# Editing a nanobody against the strand and helix of a bacterial toxin

The surface this nanobody covered lay on a bacterial toxin, where a beta strand and its flanking loops ran beside a helix. The strand carried alternating charged and hydrophobic side chains, while the helix and neighbouring strands were rich in nonpolar ones.

The target sequence: MKQFKWDSTKNAWLKKNRGISFEDILLDIQNGKLLDKVETSNPEKYPGQKIFIVDHDGYCVLVPHIEIDAMIFLKTLFPSRVATKIYKSMLTTASVKKGGKGDR

The starting nanobody: QVQLQESGGGLVQPGGSLRLSCAASGFTFSSRSMRWYRQAPGEEREFVAFINTIGDRTNYADSVKGRFTISRDNGKNTLYLQMNSLKPEDTAVYFCVAVSSSFGYSWGQGTQVTVSS

The predicted pose of the binder on its target:
Amino acid sequence: MKQFKWDSTKNAWLKKNRGISFEDILLDIQNGKLLDKVETSNPEKYPGQKIFIVDHDGYCVLVPHIEIDAMIFLKTLFPSRVATKIYKSMLTTASVKKGGKGDR
Amino acid sequence: QVQLQESGGGLVQPGGSLRLSCAASGFTFSSRSMRWYRQAPGEEREFVAFINTIGDRTNYADSVKGRFTISRDNGKNTLYLQMNSLKPEDTAVYFCVAVSSSFGYSWGQGTQVTVSS
Repeated sequence: MKQFKWDSTKNAWLKKNRGISFEDILLDIQNGKLLDKVETSNPEKYPGQKIFIVDHDGYCVLVPHIEIDAMIFLKTLFPSRVATKIYKSMLTTASVKKGGKGDR
Repeated sequence: QVQLQESGGGLVQPGGSLRLSCAASGFTFSSRSMRWYRQAPGEEREFVAFINTIGDRTNYADSVKGRFTISRDNGKNTLYLQMNSLKPEDTAVYFCVAVSSSFGYSWGQGTQVTVSS
């Protein structure tokens, strides 16, 4: 299993400003909520950067990161309404109080 | 530029099988999640199946679950849909769809599947 690392100051900022921490994301991934891994849409600005698409409480959070050997360094995270629509059929809908209800 | 070419459609009797293929070019196939959609005459496009970039997660519409299998071969830049136990209600044009990391959809031209007794 690769180790996850992140900047603690950035993580505190995310908790305060976006209500989601890297610890929340790590738990989601460990609970089988990693939906996809994609490359950045801007490789010139972010060379080597990849993005996790994670189901967090029934909506998608995008997590840019760098993978180096046995380490994954998480850069930031943000919820995405567009990704939530794209991945809607795979999102958590049972037992969860909030989140998109899947439709076909 | 993204190019998607579906093939393998045709006329089949109920209970039969077809395998659709989608040859992809003009982009890094292994970096795109892929979908199959279908559209019956007079209907809106309907989600059929999803596969993520490396193929370790799939999802299906309830109407096809257990009968259809999506797969991909990243070495051959090809997406597949194995359709078994076909029913008349599966009659539609089937579209291969590639999804960019900015979530734009690129559509193939479609291939007709007709299930008729």

Residues are numbered sequentially along each chain, not by an antibody scheme. All structures were computed, and every binding outcome is a prediction from a modelled interface, not a measurement. Each variant was made from the best design so far and compared with it.

## The binder's CDR3 and CDR2 loops

The first variant carried Ser101Asp in CDR3, and predicted binding was reduced. The starting design had no reliable placement on the toxin, and neither did this variant. Aspartate added a negative charge where there had been a small neutral side chain, but no particular contact could be blamed.

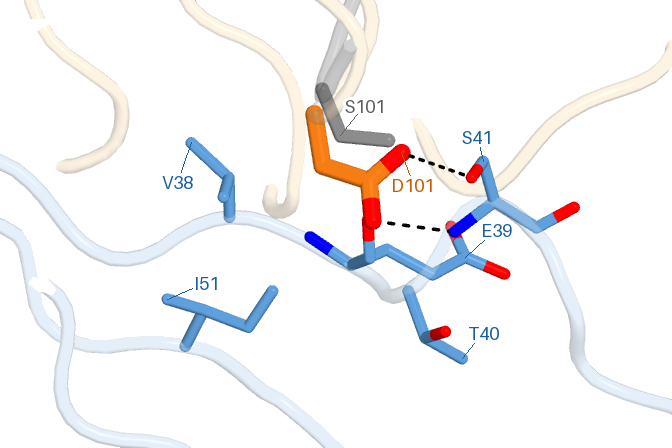
Ser101Asp near target residues Val38, Glu39, Thr40 and Ser41, with the old side chain in gray, the new one in orange and the target's residues in blue. In every panel, a dashed line is a polar contact in that particular model; a bond that most other predictions lack is treated as absent in the text.

Phe103Val, two residues along the loop, was predicted to be damaging. It replaced a broad aromatic ring with a short branched group, leaving less hydrophobic surface to bury. The binder's position was uncertain both before and after, so that explanation remained a guess.

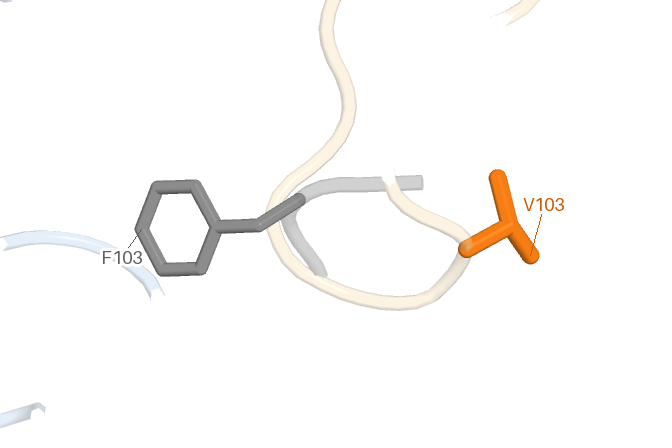
Phe103Val, with the old binder laid onto the new pose and no target residue close enough to be drawn.

In CDR2, Asn52Val reduced predicted binding. Valine cannot make the side-chain hydrogen bonds that an amide can, although the models were again too unsettled to show whether this mattered. The starting sequence remained the best design so far.

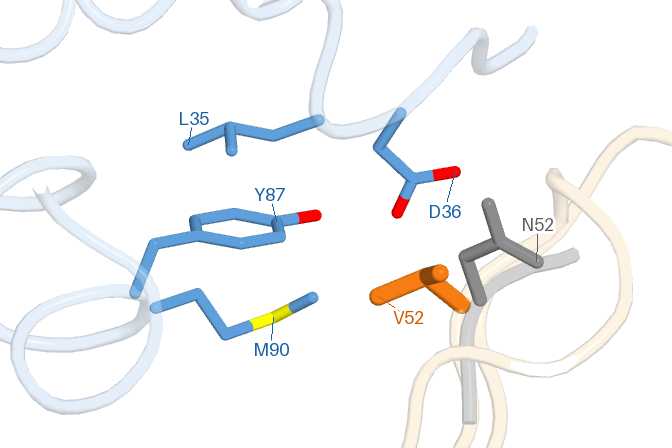
Asn52Val beside target residues Leu35, Asp36, Tyr87 and Met90.

## Around the target's Asp36 and Ile86

With Ile54Gly, also in CDR2, predicted binding improved. The nanobody now took up a credible position on the toxin, with Gly54 just grazing the target's Asp36. Such a light contact hardly explained the gain. Removing a bulky side chain, or giving the backbone the freedom of glycine, may have let the loop settle against the strand. The edit was carried forward.

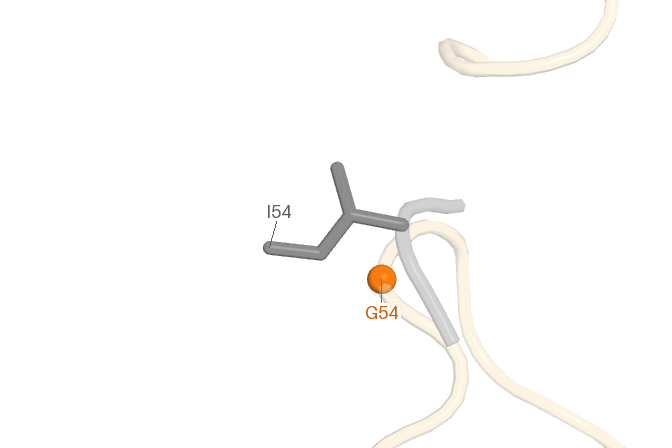
Ile54Gly, with no target residue near enough to be drawn.

Ser33Ala in CDR1 was predicted to be advantageous. Serine and alanine both sat at the edge of contact with the target's Asp36 and Tyr87, and elsewhere the binder's Ser101 lost a hydrogen bond to the backbone of the target's Thr40. These contacts did not account for the result, though a methyl group may have suited the space better than a hydroxyl without a partner. Ala33 joined Gly54 in the best design so far.

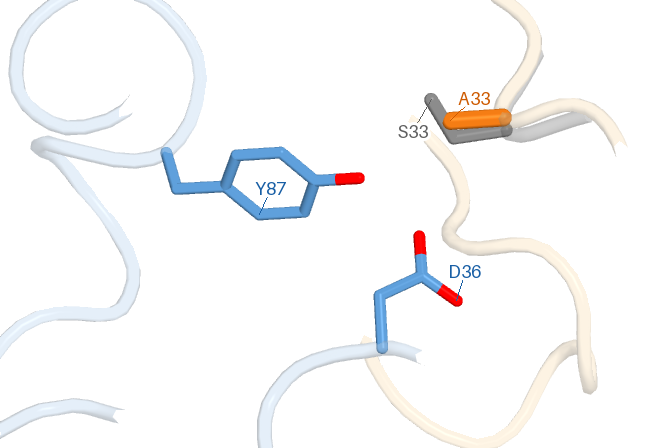
Ser33Ala with the target's Asp36 and Tyr87.

The next variant, Val99Ile in CDR3, improved predicted binding. Valine had only brushed Ile86 on the target's helix, whereas isoleucine rested firmly against it. The extra carbon probably closed a small gap between two hydrophobic side chains while preserving the branched shape. This edit was kept as well.

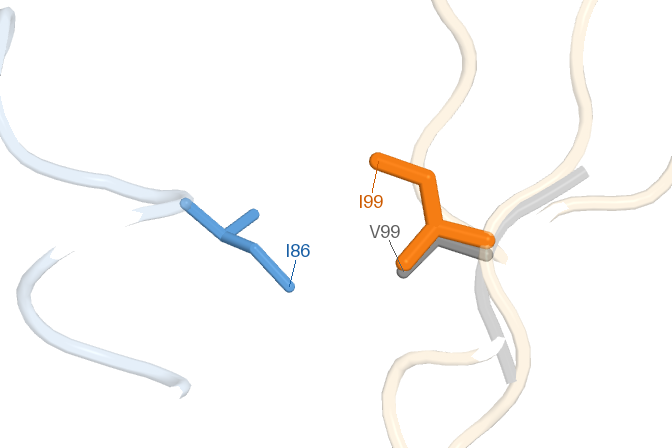
Val99Ile next to the target's Ile86.

Thr53Ser in CDR2 left predicted binding essentially unchanged. The binder's Thr53 had hydrogen-bonded to the target's Asp36 through both backbone and side chain, and also to the backbone of the target's Lys37. Serine preserved these bonds and gave up only the close packing against Asp36, which suggested that the hydroxyl mattered more than the methyl. With nothing gained, threonine stayed.

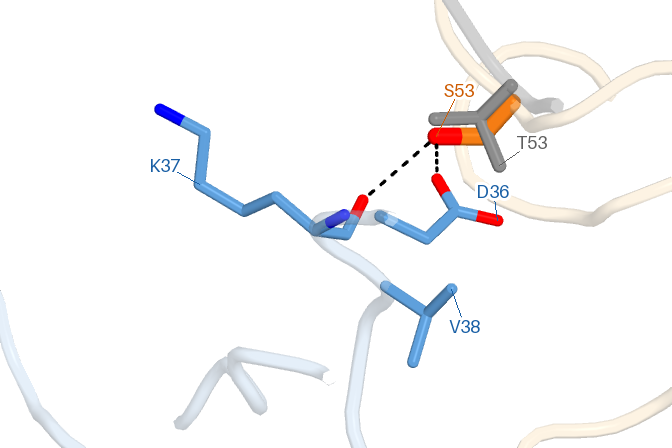
Thr53Ser alongside target residues Asp36, Lys37 and Val38.

Ala33Leu was predicted to be severely damaging. Where alanine had lightly touched the target's Asp36 and Tyr87, leucine pressed against Ile86 and Tyr87. That looked like useful hydrophobic contact, but the larger side chain may have wedged the two surfaces apart. Taken with the serine result, it pointed to a position suited to something both small and nonpolar, and Ala33 was retained.

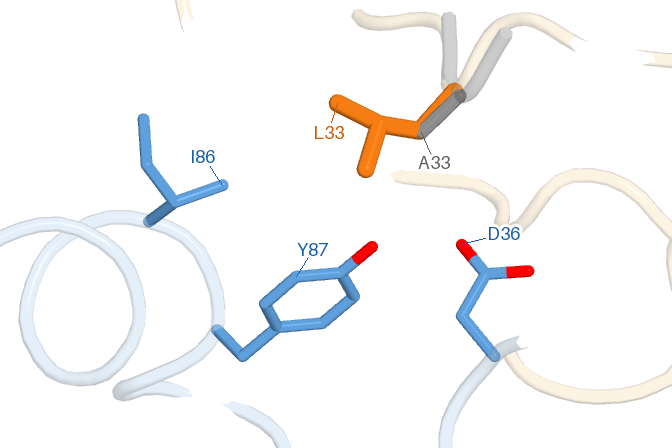
Ala33Leu among target residues Asp36, Ile86 and Tyr87.

## The hydrophobic patch and the start of the strand

Phe103Asn sharply reduced predicted binding. In the best design so far, the binder's Phe103 lay on a patch formed by the target's Ile53 and Leu62, from the strands, and Val82, Ala83 and Ile86, from the helix. With asparagine, the complex no longer had a dependable arrangement. A small polar amide was presumably a poor cover for so nonpolar a surface.

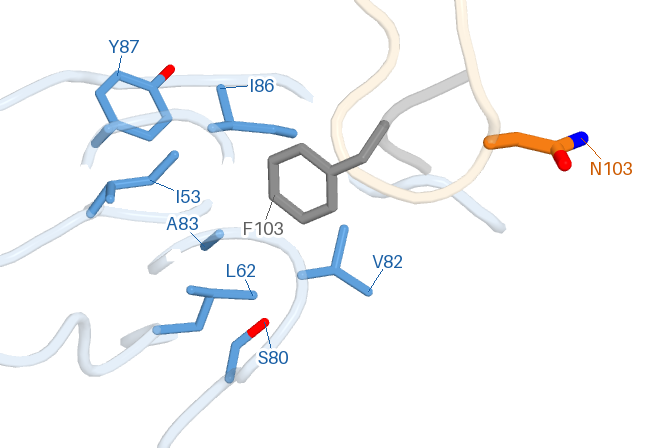
Phe103Asn with target residues including Ile53, Leu62, Val82, Ala83 and Ile86.

For Arg57Asn in CDR2, the predicted loss of binding was large. Arginine had hydrogen-bonded to the backbone of the target's Gly32 and Leu34 while lying against Leu35 and Met90. Asparagine kept the Met90 contact and bonded to the backbone of Leu35, but no longer reached the loop before the strand. The likely advantage of arginine was its combination of a long hydrocarbon stem and a tip rich in hydrogen-bond donors.

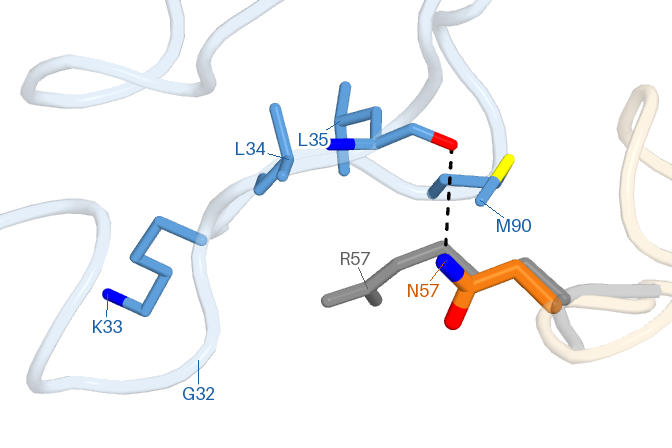
Arg57Asn near target residues Gly32, Leu34, Leu35 and Met90.

Arg57Val, at the same position, was predicted to be highly damaging. Valine offered nonpolar surface but had neither the reach nor the donors to bond with the target's Gly32 and Leu34, and the binder could not be placed with confidence. Neither a short polar residue nor a short hydrophobic one had stood in for arginine.

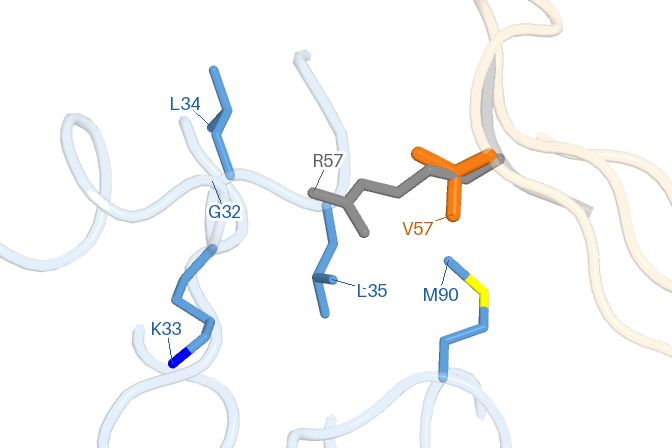
Arg57Val with the target's Gly32 to Leu35 segment and Met90.

Back in CDR3, Phe103Ile reduced predicted binding by a wide margin. Isoleucine is hydrophobic, yet the model lost its defined fit, including the contacts that the ring had made from the target's Ile53 across to Ile86. Together with the valine and asparagine variants, this suggested that the patch called for the size and flat shape of the ring as well as its nonpolar character.

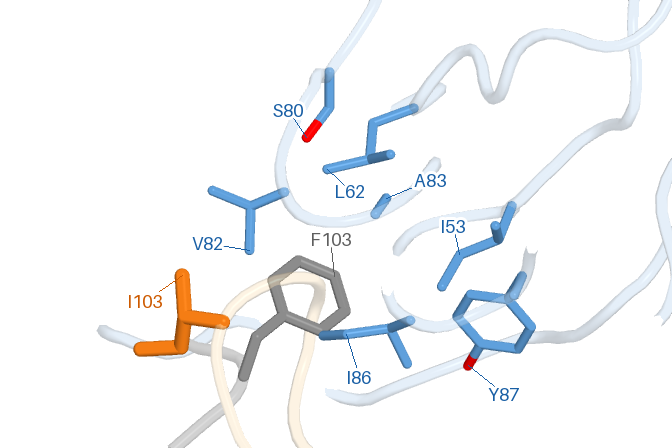
Phe103Ile facing target residues including Ile53, Leu62, Val82, Ala83 and Ile86.

Predicted binding fell steeply with Asn52Lys. The binder's Asn52 had hydrogen-bonded to the backbone of the target's Leu35 and nestled against Asp36. Lysine might have been expected to pair with that aspartate, but the variant had no trustworthy docked position. A compact amide probably fitted where lysine was too long and the earlier valine could not bond. None of the variants in this section displaced the best design so far.

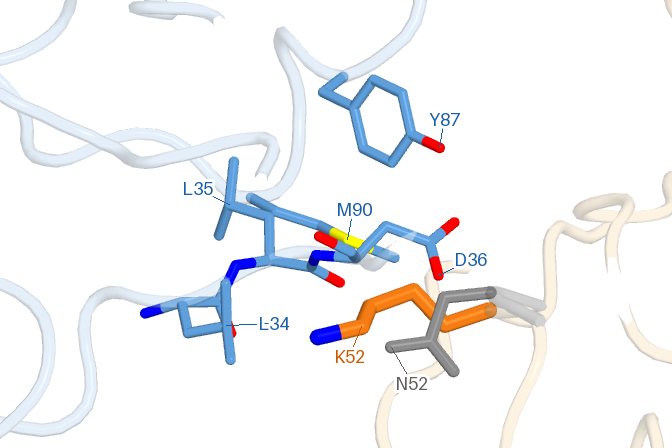
Asn52Lys, with the variant laid onto the earlier design's pose, near target residues Leu35, Asp36, Tyr87 and Met90.

## The target's Ser89 and Glu39

Asn59Arg in CDR2 was predicted to be damaging. Asparagine had both touched and hydrogen-bonded to Ser89 on the target's helix, while arginine kept the contact without the bond. The shorter side chain apparently held its polar group at a better distance from the serine, so Asn59 stayed.

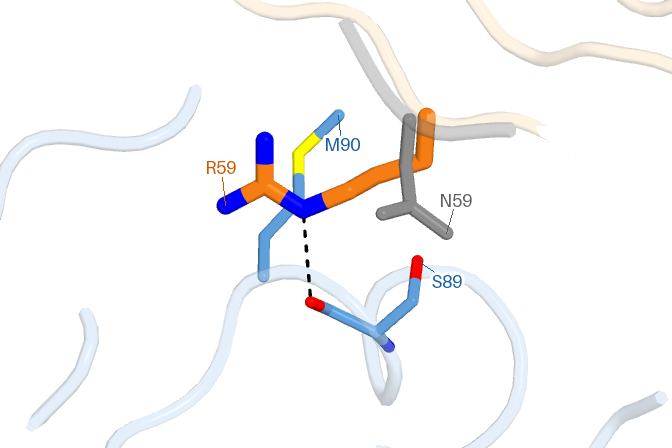
Asn59Arg beside the target's Ser89 and Met90.

Ser101Gly greatly improved predicted binding. The binder's serine had leaned on the target's Val38 and Ser41 and hydrogen-bonded to the backbone of Glu39 and Ser41. Glycine gave up those side-chain interactions and bonded to Glu39 through its own backbone.

The effect also spread to the binder's CDR1. There Ser31 gained a backbone-to-backbone hydrogen bond with the target's Glu39 and a hydrogen bond to its Lys50, while Arg32 came to rest against Glu39. Removing the side chain at 101 seemed to let both loops close in on the end of the strand. That would also fit the earlier aspartate result, which had put more bulk and a like charge near Glu39. Gly101 was carried forward.

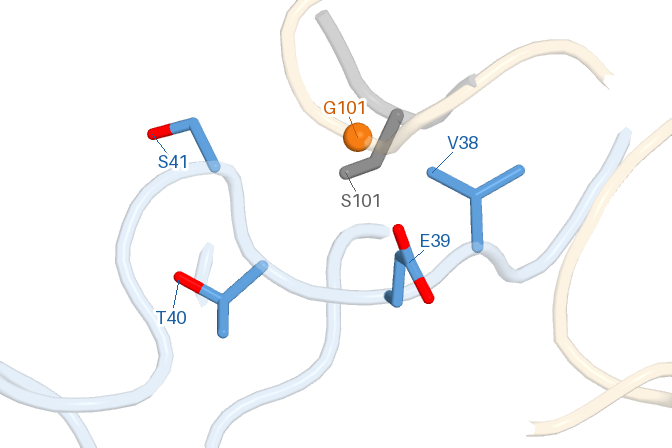
Ser101Gly with target residues Val38, Glu39, Thr40 and Ser41.

## Along the target's helix

Arg35Leu, at the end of CDR1, reduced predicted binding. The binder's arginine had hydrogen-bonded to the backbone of the target's Ile86, whereas leucine made no consistent contact with the toxin. Although Ile86 is hydrophobic, what it offered this position was a polar backbone group, which probably required a long side chain with a donor at its tip.

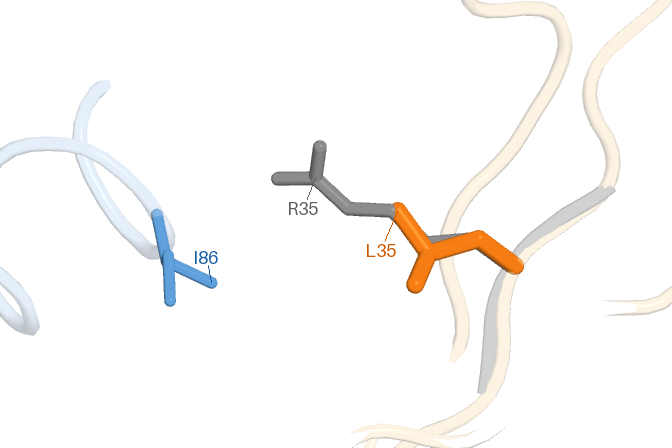
Arg35Leu near the target's Ile86.

Phe50Arg in CDR2 was predicted to be very damaging. The binder's phenyl ring had sat against Ile86, Tyr87 and Met90 on the target's helix, and with arginine the complex became uncertain. A flexible, charged side chain was likely both a poor shape match and costly to bury among those residues.

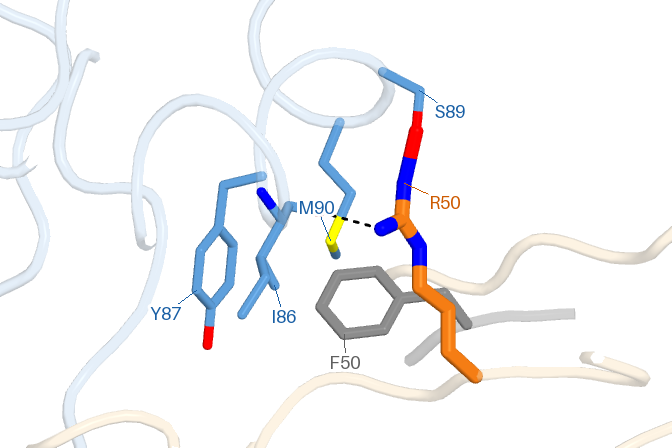
Phe50Arg with target residues Ile86, Tyr87, Ser89 and Met90.

With Gly101Ile, predicted binding was reduced. The new side chain contacted the target's Ile53, Leu62, Val82 and Ala83, the patch that Phe103 had covered, and the binder's Ser102 and Phe103 picked up contacts with the target's Ser41. This suggested that CDR3 had shifted.

Meanwhile, the backbone bond from position 101 to the target's Glu39 disappeared. The binder's Ser31 formed a different hydrogen bond to Glu39 but lost its backbone pairing there and its bond to Lys50, and the binder's Arg32 no longer rested on Glu39. The new contacts apparently did not repay those losses, and glycine was retained.

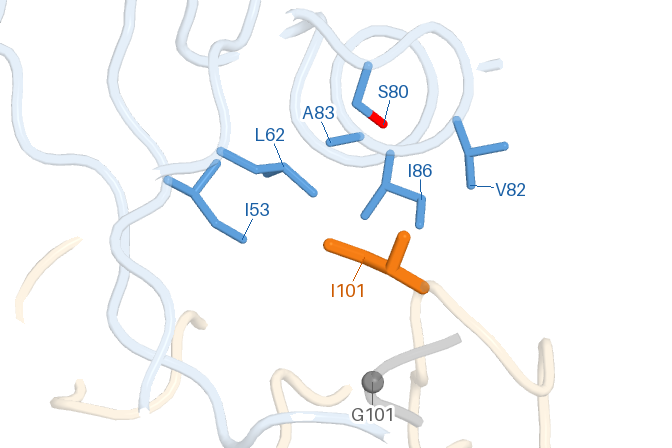
Gly101Ile, with the old binder laid onto the new pose, near target residues Ile53, Leu62, Val82 and Ala83.

Tyr105Met in CDR3 brought a large reduction in predicted binding. Tyrosine had made only a glancing contact with the target's Ile86, and methionine made no lasting one. That seemed too little to explain the drop, but the backbone bond between the binder's Gly101 and the target's Glu39 was also lost. The ring may therefore have helped hold CDR3 in shape. The edit was not kept.

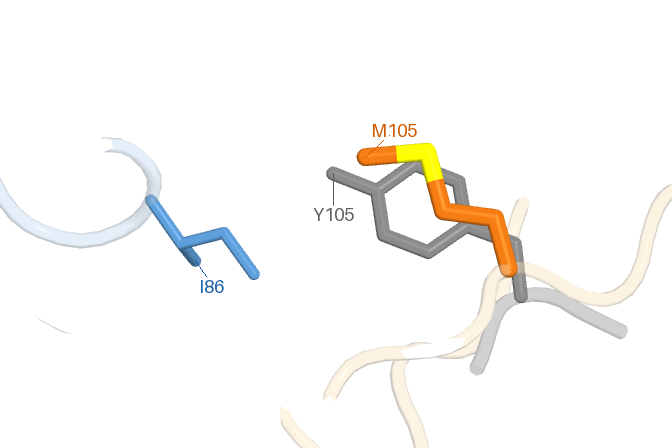
Tyr105Met near the target's Ile86.

## The whole interface

The best design overall was the Ser101Gly variant, carrying Ser33Ala/Ile54Gly/Val99Ile/Ser101Gly. Its predicted binding was greatly improved over the start, and its interface was modelled with confidence.

The final sequence: QVQLQESGGGLVQPGGSLRLSCAASGFTFSSRAMRWYRQAPGEEREFVAFINTGGDRTNYADSVKGRFTISRDNGKNTLYLQMNSLKPEDTAVYFCVAISGSFGYSWGQGTQVTVSS

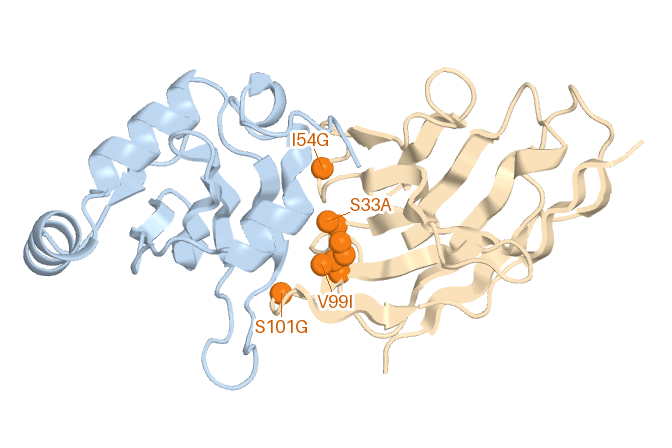
The whole final complex, with the target in pale blue, the binder in pale orange and the side chains that differ from the start as orange spheres.

The predictions favored a binder that met the target's helix and adjoining patch with well-fitted hydrophobic side chains. Phenylalanine was preferred at binder position 103, over the target's Ile53, Leu62, Val82, Ala83 and Ile86, and at position 50, against Ile86, Tyr87 and Met90. Isoleucine at 99 added packing against Ile86, and tyrosine at 105 appeared to support CDR3.

Along the strand and at the edges of the helix, the predictions favored hydrogen-bonding groups of suitable length, often directed at the target's backbone. On the binder, that meant arginine at 57 and 35, asparagine at 52 and 59, and threonine or serine at 53. The binder's Ser31 and Arg32 engaged the target's Glu39, the latter through a salt bridge, although neither was tested by an edit.

The models also favored leaving room, with glycine at binder positions 54 and 101 and alanine at 33. They argued against adding bulk at 33 or 101, replacing the aromatic rings with smaller or charged groups, shortening the arginines that reached the target's backbone, or swapping the compact asparagines for long basic side chains.